# Editing a minibinder against a GAF domain-containing protein

The target is a GAF domain-containing protein from Actinomycetes.

Target sequence: MKYDSNSGLYVQAEDTALEQRKKLLEELGLGDPDEEFDQFAAELARAAGTPYAMVNFIVEEQHFAGLHAPPGADVGRTMPRTHGFCPDVLDRRKPLVLPDVMMNPRFAGNPVVDQLGVRTYAGAPLIHGPTDTLLGTVCVIGPTQRPWSTGQPTLALIKKYRDTLMEIINQRTTYPTP

Starting binder sequence: DDEDEFISEEEYRLQRELFDLIRDKAGSPREKYRSLRKEPGFRKFLEAYYNKFTSPSSRVRALKKFIRYLREKLSR

Structure prediction before any mutation:
Amino acid sequence: MKYDSNSGLYVQAEDTALEQRKKLLEELGLGDPDEEFDQFAAELARAAGTPYAMVNFIVEEQHFAGLHAPPGADVGRTMPRTHGFCPDVLDRRKPLVLPDVMMNPRFAGNPVVDQLGVRTYAGAPLIHGPTDTLLGTVCVIGPTQRPWSTGQPTLALIKKYRDTLMEIINQRTTYPTP
Amino acid sequence: DDEDEFISEEEYRLQRELFDLIRDKAGSPREKYRSLRKEPGFRKFLEAYYNKFTSPSSRVRALKKFIRYLREKLSR
Repeated sequence: MKYDSNSGLYVQAEDTALEQRKKLLEELGLGDPDEEFDQFAAELARAAGTPYAMVNFIVEEQHFAGLHAPPGADVGRTMPRTHGFCPDVLDRRKPLVLPDVMMNPRFAGNPVVDQLGVRTYAGAPLIHGPTDTLLGTVCVIGPTQRPWSTGQPTLALIKKYRDTLMEIINQRTTYPTP
Repeated sequence: DDEDEFISEEEYRLQRELFDLIRDKAGSPREKYRSLRKEPGFRKFLEAYYNKFTSPSSRVRALKKFIRYLREKLSR
């Protein structure tokens, strides 16, 4: 994300790797809803103590190939790239941990804060080692802010789950798909 | 390269101080951030803090400077 002084909004930086990422995701068979990724997201949400977790492959939109949400929650499998904090993880290629999103002037104005009541976030980039190509993110969100002291443990947690998820992806994608 | 994957306690304390300054004004904090986006000092701070200052010490210094600016502007 980059602050645009003309609009006064945070906007997505130009995504020069979009076509490369789309092609790689297609070759790897990643993006559609996936039962194994849903189960992974459920385990991540439990470990993080958050009601939501996602495995998010990012092209023109965010695609939640893995999704865990509370029963009865009306959460779709796609989200615009103007929403949420995963686009910042995409741009920076680094984890982002916001125990209390309202404390950070960069993120407090994001639409998901008002529209979805998001108050805490942690996410990490999914980088395909052989190609050094960013695929997307793995993340958790919740409606209740957390103290600063939770930040380092949450960072360690999201990095551990990122590494586990990439092992799953790499093992799955070493076999022919077409 | 991963020096800065999570903010220091000092930076967090300054973020909270900034939030409290804004919170003590009319409107919700989110509405206040939206209103302040048009202020040159606030816009310059956001551009510098998120687009330019990447080290922890630089961000702490930027927060301190902007908090001082806001306190002086609000005391007018």

Nothing here was measured in a lab: the structures are predicted, and each effect is judged from the computed interface.

## 1. Positions 6 and 9

The first variant has serine in place of Phe6 and aspartate in place of Glu9. Phe6, in the binder's N-terminal loop, lies against the target's Val97, Pro99, Trp148, Gly151 and Gln152, while Glu9, in helix 1, leans on Trp148.

Relative to the starting design, the pair makes a far poorer predicted binder. No reliable pose emerges. Taking an aromatic ring off a largely nonpolar patch is the likelier cause, but the edits are not separated.

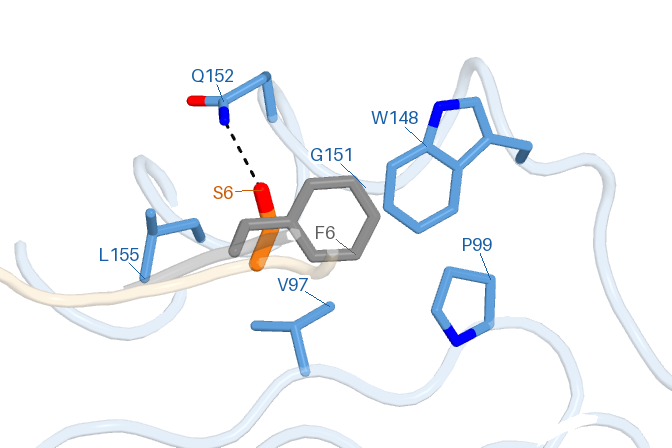
Serine in place of Phe6 near the target's Val97, Pro99 and Trp148, with the old side chain gray, the new one orange and target residues blue. Throughout, dashed lines are the polar contacts of just the one model drawn; only those that persist from model to model count as bonds in the text.

## 2. Position 5

Next comes leucine in place of Glu5, a loop residue that rests on the target's Pro95 and Leu155 and forms a salt bridge with Lys159.

The edit leaves the predicted hold on the target far looser, and the binder cannot be placed with confidence. Leucine might suit the nonpolar neighbours, but it cannot pair with lysine, so the charge probably matters in this pose.

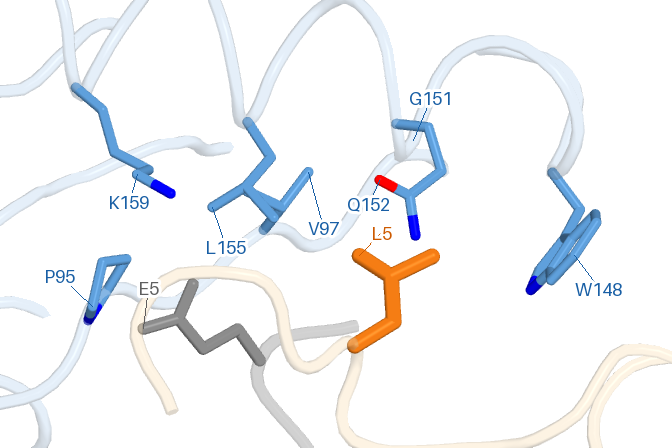
Leucine in place of Glu5, with the target's Pro95, Leu155 and Lys159.

## 3. Position 59

This variant has histidine in place of Arg59, which sits in helix 4 without any lasting target contact.

Set against the running best, its predicted binding is superior, and it is carried forward. His59 does not engage the target either. Elsewhere, the binder's Tyr50 gains backbone hydrogen bonds with the target's Pro105 and Arg106, and its Lys52 pairs with Asp91, while its Arg30 stops packing on Asp114. Any effect is presumably indirect.

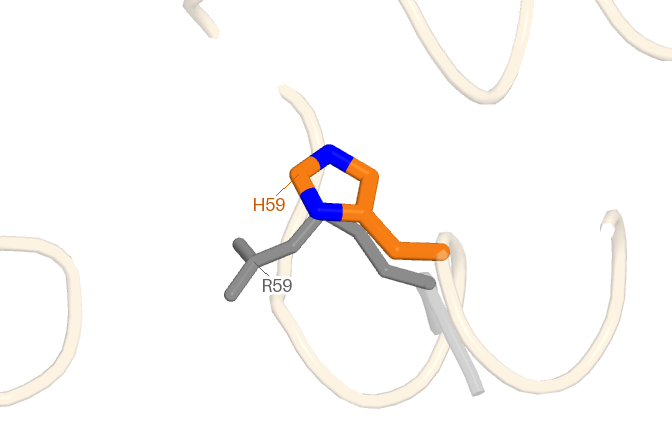
Histidine in place of Arg59, with no target residue close enough to draw.

## 4. Positions 5 and 50

Here we have arginine in place of Glu5, the partner of the target's Lys159, and alanine in place of Tyr50. That tyrosine, in helix 3, packs against the target's Tyr10, Pro105 and Arg106 and hydrogen-bonds to the backbone of the last two.

Versus the running best, predicted binding is weaker. Arg5 only grazes the target, and the binder's Asp4 takes over the bridge to Lys159. Ala50 retains Arg106 but loses Tyr10 and Pro105. Either the reversed charge or the missing ring could be responsible.

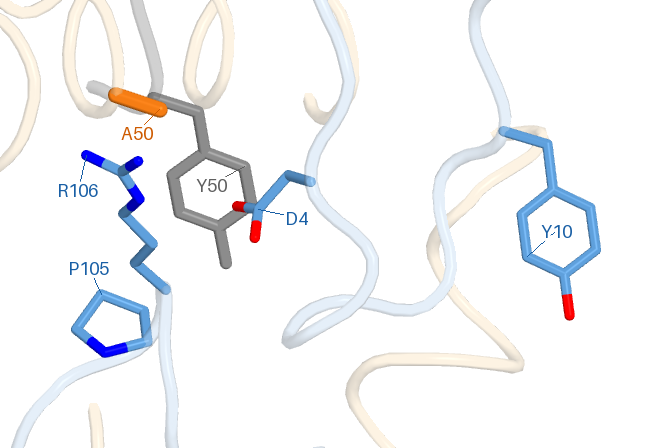
Alanine in place of Tyr50, with the target's Tyr10, Pro105 and Arg106.

## 5. Position 30

The edit is glycine in place of Arg30, which in the running best reaches from helix 2 to the target's Gly109.

This helix 2 edit leaves predicted binding about as it is and is not kept. Gly30 merely brushes the target's Ala108, Gly109 and Asp114. The long side chain appears dispensable.

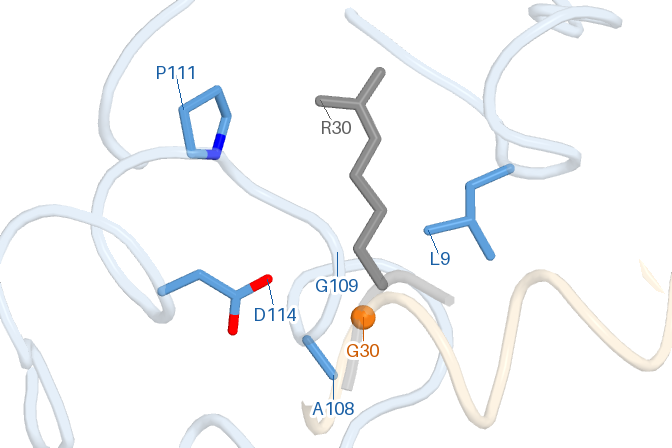
Glycine in place of Arg30, with the target's Ala108, Gly109 and Asp114.

## 6. Position 34

Further along helix 2, we have lysine in place of Arg34, which has no persistent target contact at this stage.

Relative to the running best, this makes an equivalent predicted binder and is not adopted. Lys34 also stays clear of the target, and preserving the charge at a non-contacting position plausibly changes little.

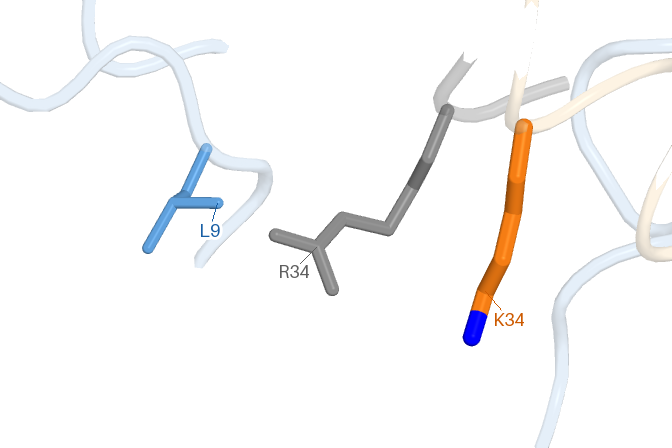
Lysine in place of Arg34, with the target's Leu9.

## 7. Positions 5 and 15

This variant combines arginine in place of Glu5 with methionine in place of Gln15. Glu5 bridges to the target's Lys159; Gln15, in helix 1, lies on its Met103, Asn104 and Pro105.

Together they leave the modelled hold looser than that of the running best. The pose shifts, Arg5 disengages, and the binder's Phe6 loses the target's Val97 and Gln152. Met15 keeps Met103 and Pro105. The disturbed loop suggests Arg5 is the problem, though neither edit is isolated.

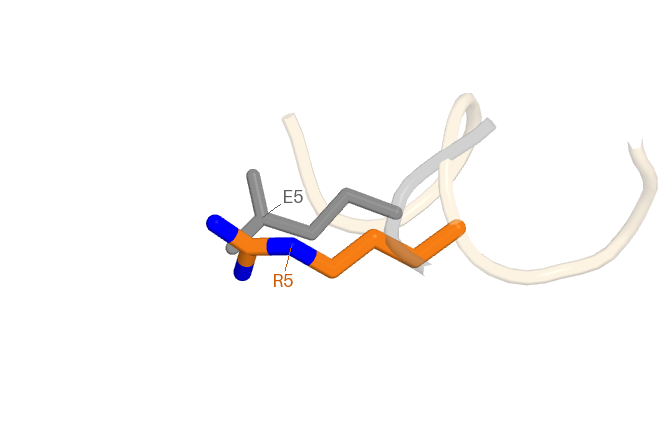
Arginine in place of Glu5, with the old binder laid onto the new pose and no target residue near enough to draw.

## 8. Position 1

At the binder's N-terminus comes leucine in place of Asp1, a residue with no regular target partner.

Set against the running best, predicted binding is indistinguishable, and the edit is dropped. Leu1 just skims the target's Gln152. The binder's Asp2 loses its salt bridge to Lys159, apparently at little cost.

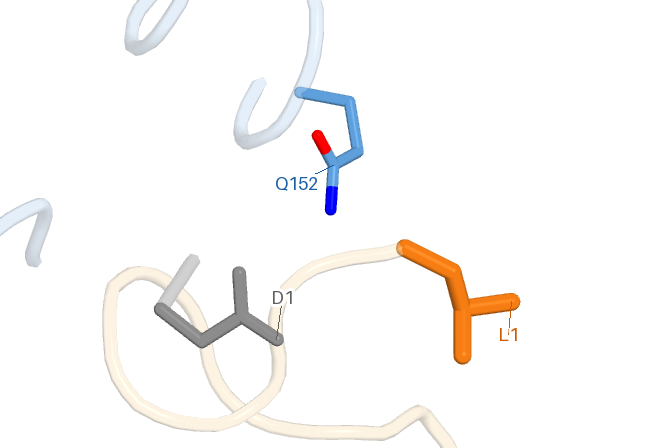
Leucine in place of Asp1 near the target's Gln152, with the old binder laid onto the new pose.

## 9. Position 7

Next is valine in place of Ile7, a loop residue whose backbone hydrogen-bonds to the target's Trp148.

Versus the running best, predicted binding is equivalent, so isoleucine stays. Val7 makes the same hydrogen bond, as one would expect when a main-chain contact passes between similar β-branched residues.

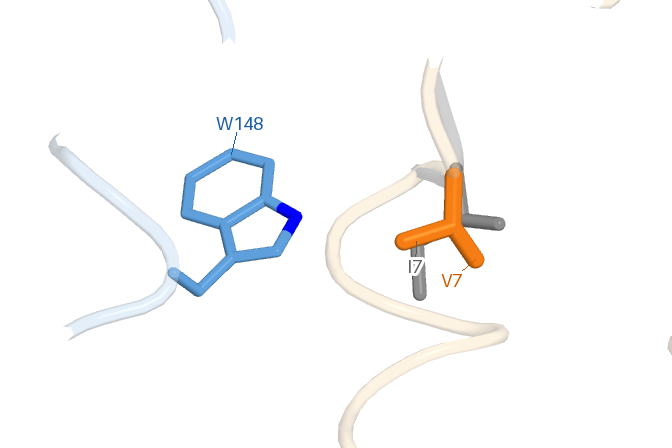
Valine in place of Ile7, beside the target's Trp148.

## 10. Positions 5 and 49

Here arginine in place of Glu5, which pairs with the target's Lys159, comes with phenylalanine in place of Tyr49, which packs from helix 3 onto its Pro105.

These loop and helix edits weaken predicted binding. Phe49 still covers Pro105, whereas Arg5 hardly reaches the target and the binder's Asp4 again picks up Lys159. Arg5 is common to three weaker variants, which suggests, without isolating it, that a positive charge is unwelcome beside that lysine.

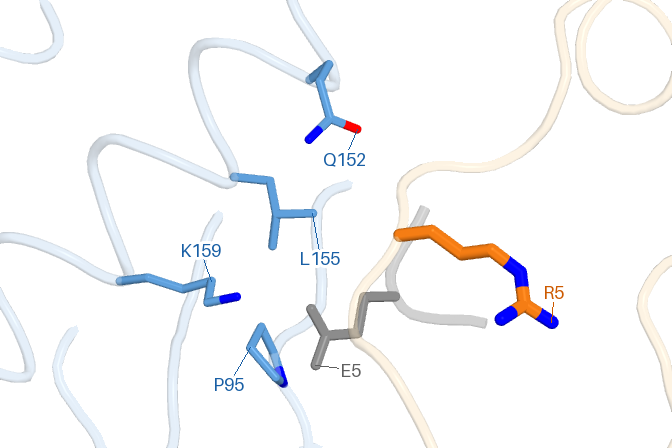
Arginine in place of Glu5, with the target's Pro95, Leu155 and Lys159.

## 11. Position 8

This variant has arginine in place of Ser8, a loop residue in only glancing contact with the target's Trp148.

Relative to the running best, it is a poorer predicted binder. Arg8 gets no better purchase on Trp148, and the binder's Asp2 and Asp4 lose their bridges to the target's Lys159 and Lys94. Added bulk or positive charge may unsettle this acidic loop.

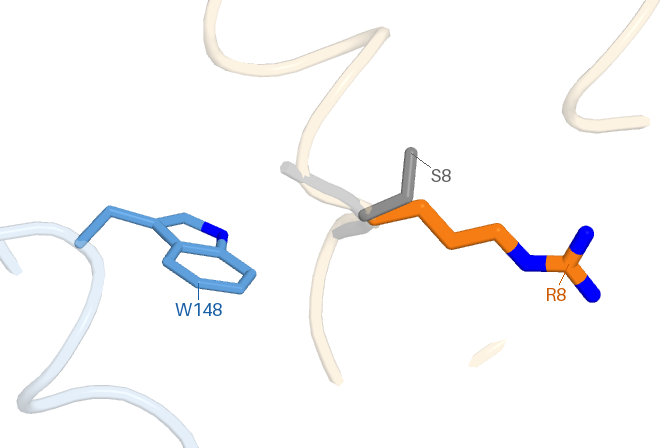
Arginine in place of Ser8, beside the target's Trp148.

## 12. Position 33

The edit is lysine in place of Tyr33, whose ring extends from helix 2 onto the target's Pro105 and Ala108.

It leaves the predicted hold looser than the running best's. Lys33 looks well connected, packing on the target's Met102 and Ala108, hydrogen-bonding to the Ala108 backbone and bridging to Asp114. But it gives up Pro105, as does the binder's Leu18. Aromatic rings pack well on proline, and the new polar contacts probably cannot compensate.

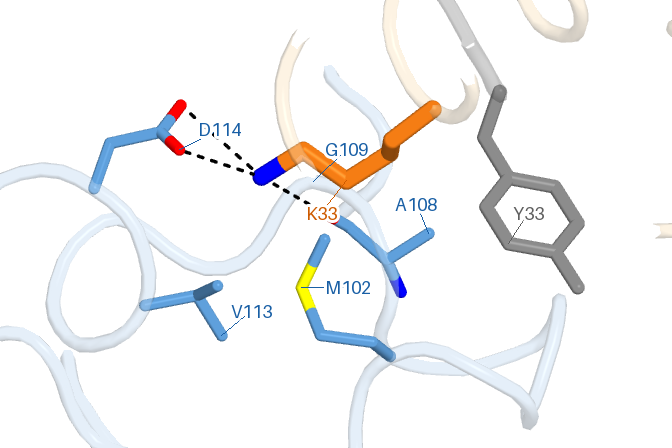
Lysine in place of Tyr33 near the target's Met102, Ala108 and Asp114, with the old binder laid onto the new pose.

## 13. Positions 30 and 49

Now we have asparagine in place of Arg30 and phenylalanine in place of Tyr49. The old residues touch the target's Gly109 and Pro105, respectively.

Set against the running best, predicted binding is far inferior. The pose moves, neither new residue stays on the target, and the binder's Ser28 loses its hydrogen bond to Asp114. Since glycine was tolerated at position 30, losing arginine alone is an unlikely explanation; asparagine, the missing hydroxyl or both may be at fault.

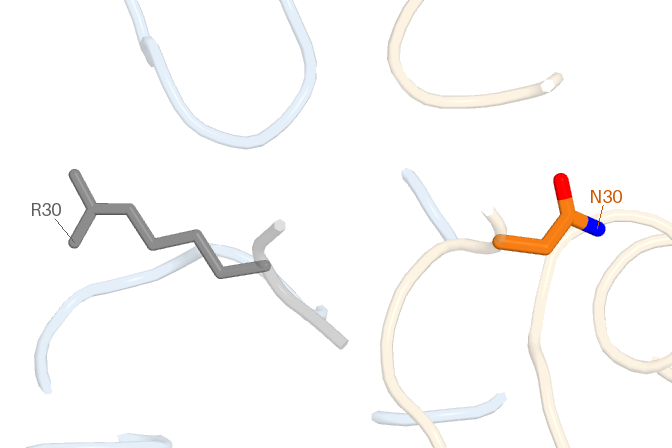
Asparagine in place of Arg30, with the old binder laid onto the new pose and no target residue within drawing range.

## 14. Positions 15 and 30

This variant pairs methionine in place of Gln15 with glycine in place of Arg30. Gln15 lies on the target's Met103, Asn104 and Pro105, and Arg30 on its Gly109.

Versus the running best, predicted binding is stronger, and both edits are carried forward. Met15 packs on Met103 and Pro105, while Gly30 has only fleeting contacts. The pose shifts: the binder's Ile7 reaches the target's Asn104, and its Tyr33 gains Gly109 and a hydrogen bond to the Pro105 backbone. Glu5 loses its contacts, so this pose seemingly does without them.

Glycine alone was neutral, which points to methionine suiting this nonpolar surface, or to the combination. Met15 did not rescue the variant carrying Arg5.

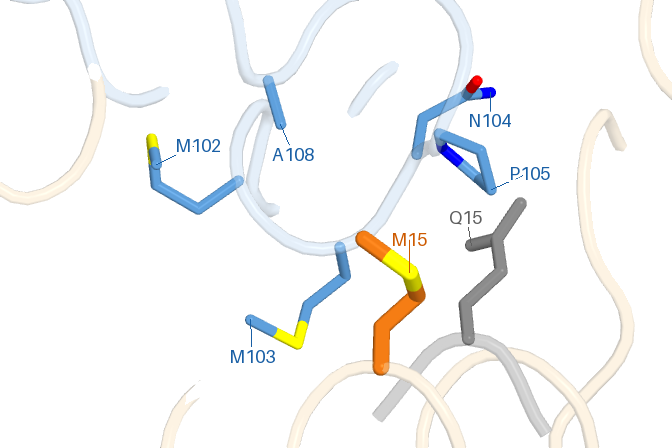
Methionine in place of Gln15, with the target's Met103, Asn104 and Pro105.

## 15. Positions 11 and 50

Here are tryptophan in place of Glu11, a helix 1 residue that makes no steady contact, and alanine in place of Tyr50, now resting on the target's Tyr10 and Arg106.

These edits in helices 1 and 3 greatly weaken predicted binding. Trp11 does reach the target, packing on Pro105 and hydrogen-bonding to the Met103 backbone. Ala50 touches Tyr3 and Tyr10 but loses Arg106, and the binder's Arg34 leaves Gly109. Both Ala50 variants fare worse, suggesting the ring matters, although the bulky tryptophan could share the blame.

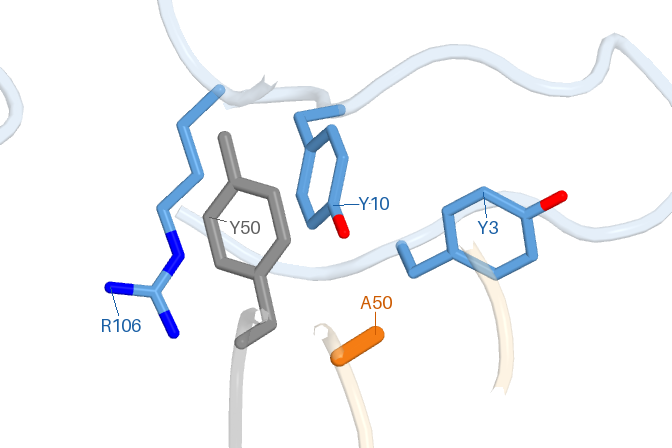
Alanine in place of Tyr50, with the target's Tyr3, Tyr10 and Arg106.

## 16. Position 46

The edit is isoleucine in place of Leu46, which packs from helix 3 against the target's Tyr3, Tyr10 and Pro105.

Relative to the running best, this makes a poorer predicted binder. Ile46 keeps only Tyr3. The pose shifts, restoring the contacts of the binder's Glu5 but undoing the recent gains at Ile7 and Tyr33. Branching nearer the backbone probably fits this site less well.

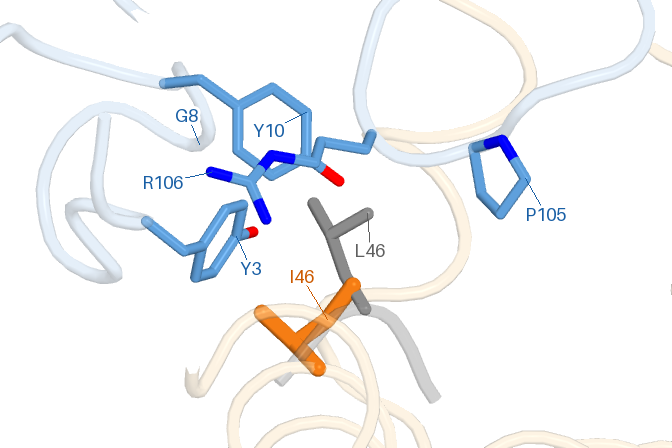
Isoleucine in place of Leu46, with the target's Tyr3, Tyr10 and Pro105.

## What this target wants

The best design overall is variant 14, with methionine in place of Gln15, glycine in place of Arg30 and histidine in place of Arg59. It is predicted to bind far better than the starting design, with a confidently modelled interface.

Final binder sequence: DDEDEFISEEEYRLMRELFDLIRDKAGSPGEKYRSLRKEPGFRKFLEAYYNKFTSPSSHVRALKKFIRYLREKLSR

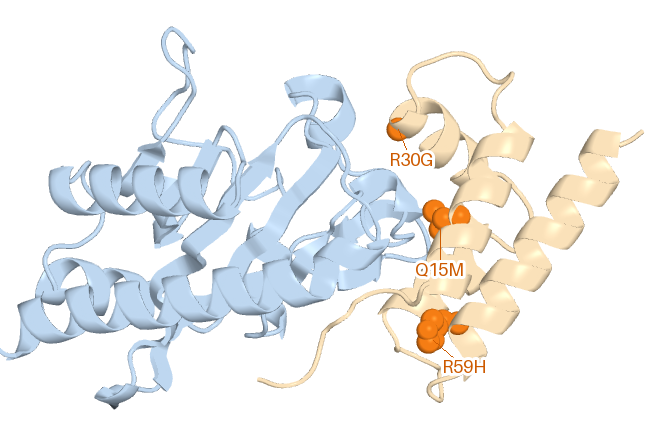
The final complex, with the target pale blue, the binder pale orange and the side chains that differ from the start as orange spheres.

The predictions favor nonpolar and aromatic cover over the target's loop from Met102 to Gly109. The binder's Tyr12, Met15 and Phe19 gather on Met103, while its Met15, Tyr33, Phe45, Leu46 and Tyr49 surround Pro105. Tyrosine is preferred to lysine at 33 and leucine to isoleucine at 46. Tyr50, on the target's Tyr10 and Arg106, also looks worth keeping.

Around this centre, the binder's Ile7 backbone, Glu9 and Tyr12 hold the target's Trp148, and its Ser28 and Arg34 make polar contacts with Asp114. Position 30 needs no side chain, and His59 seems to help from a distance.

The predictions argue against leucine at 5, arginine at 8 and, less directly, arginine at 5 or shrinking Phe6, although those loop results all come from the earlier pose. They also discourage trading away packing on the target's Pro105 for a new salt bridge.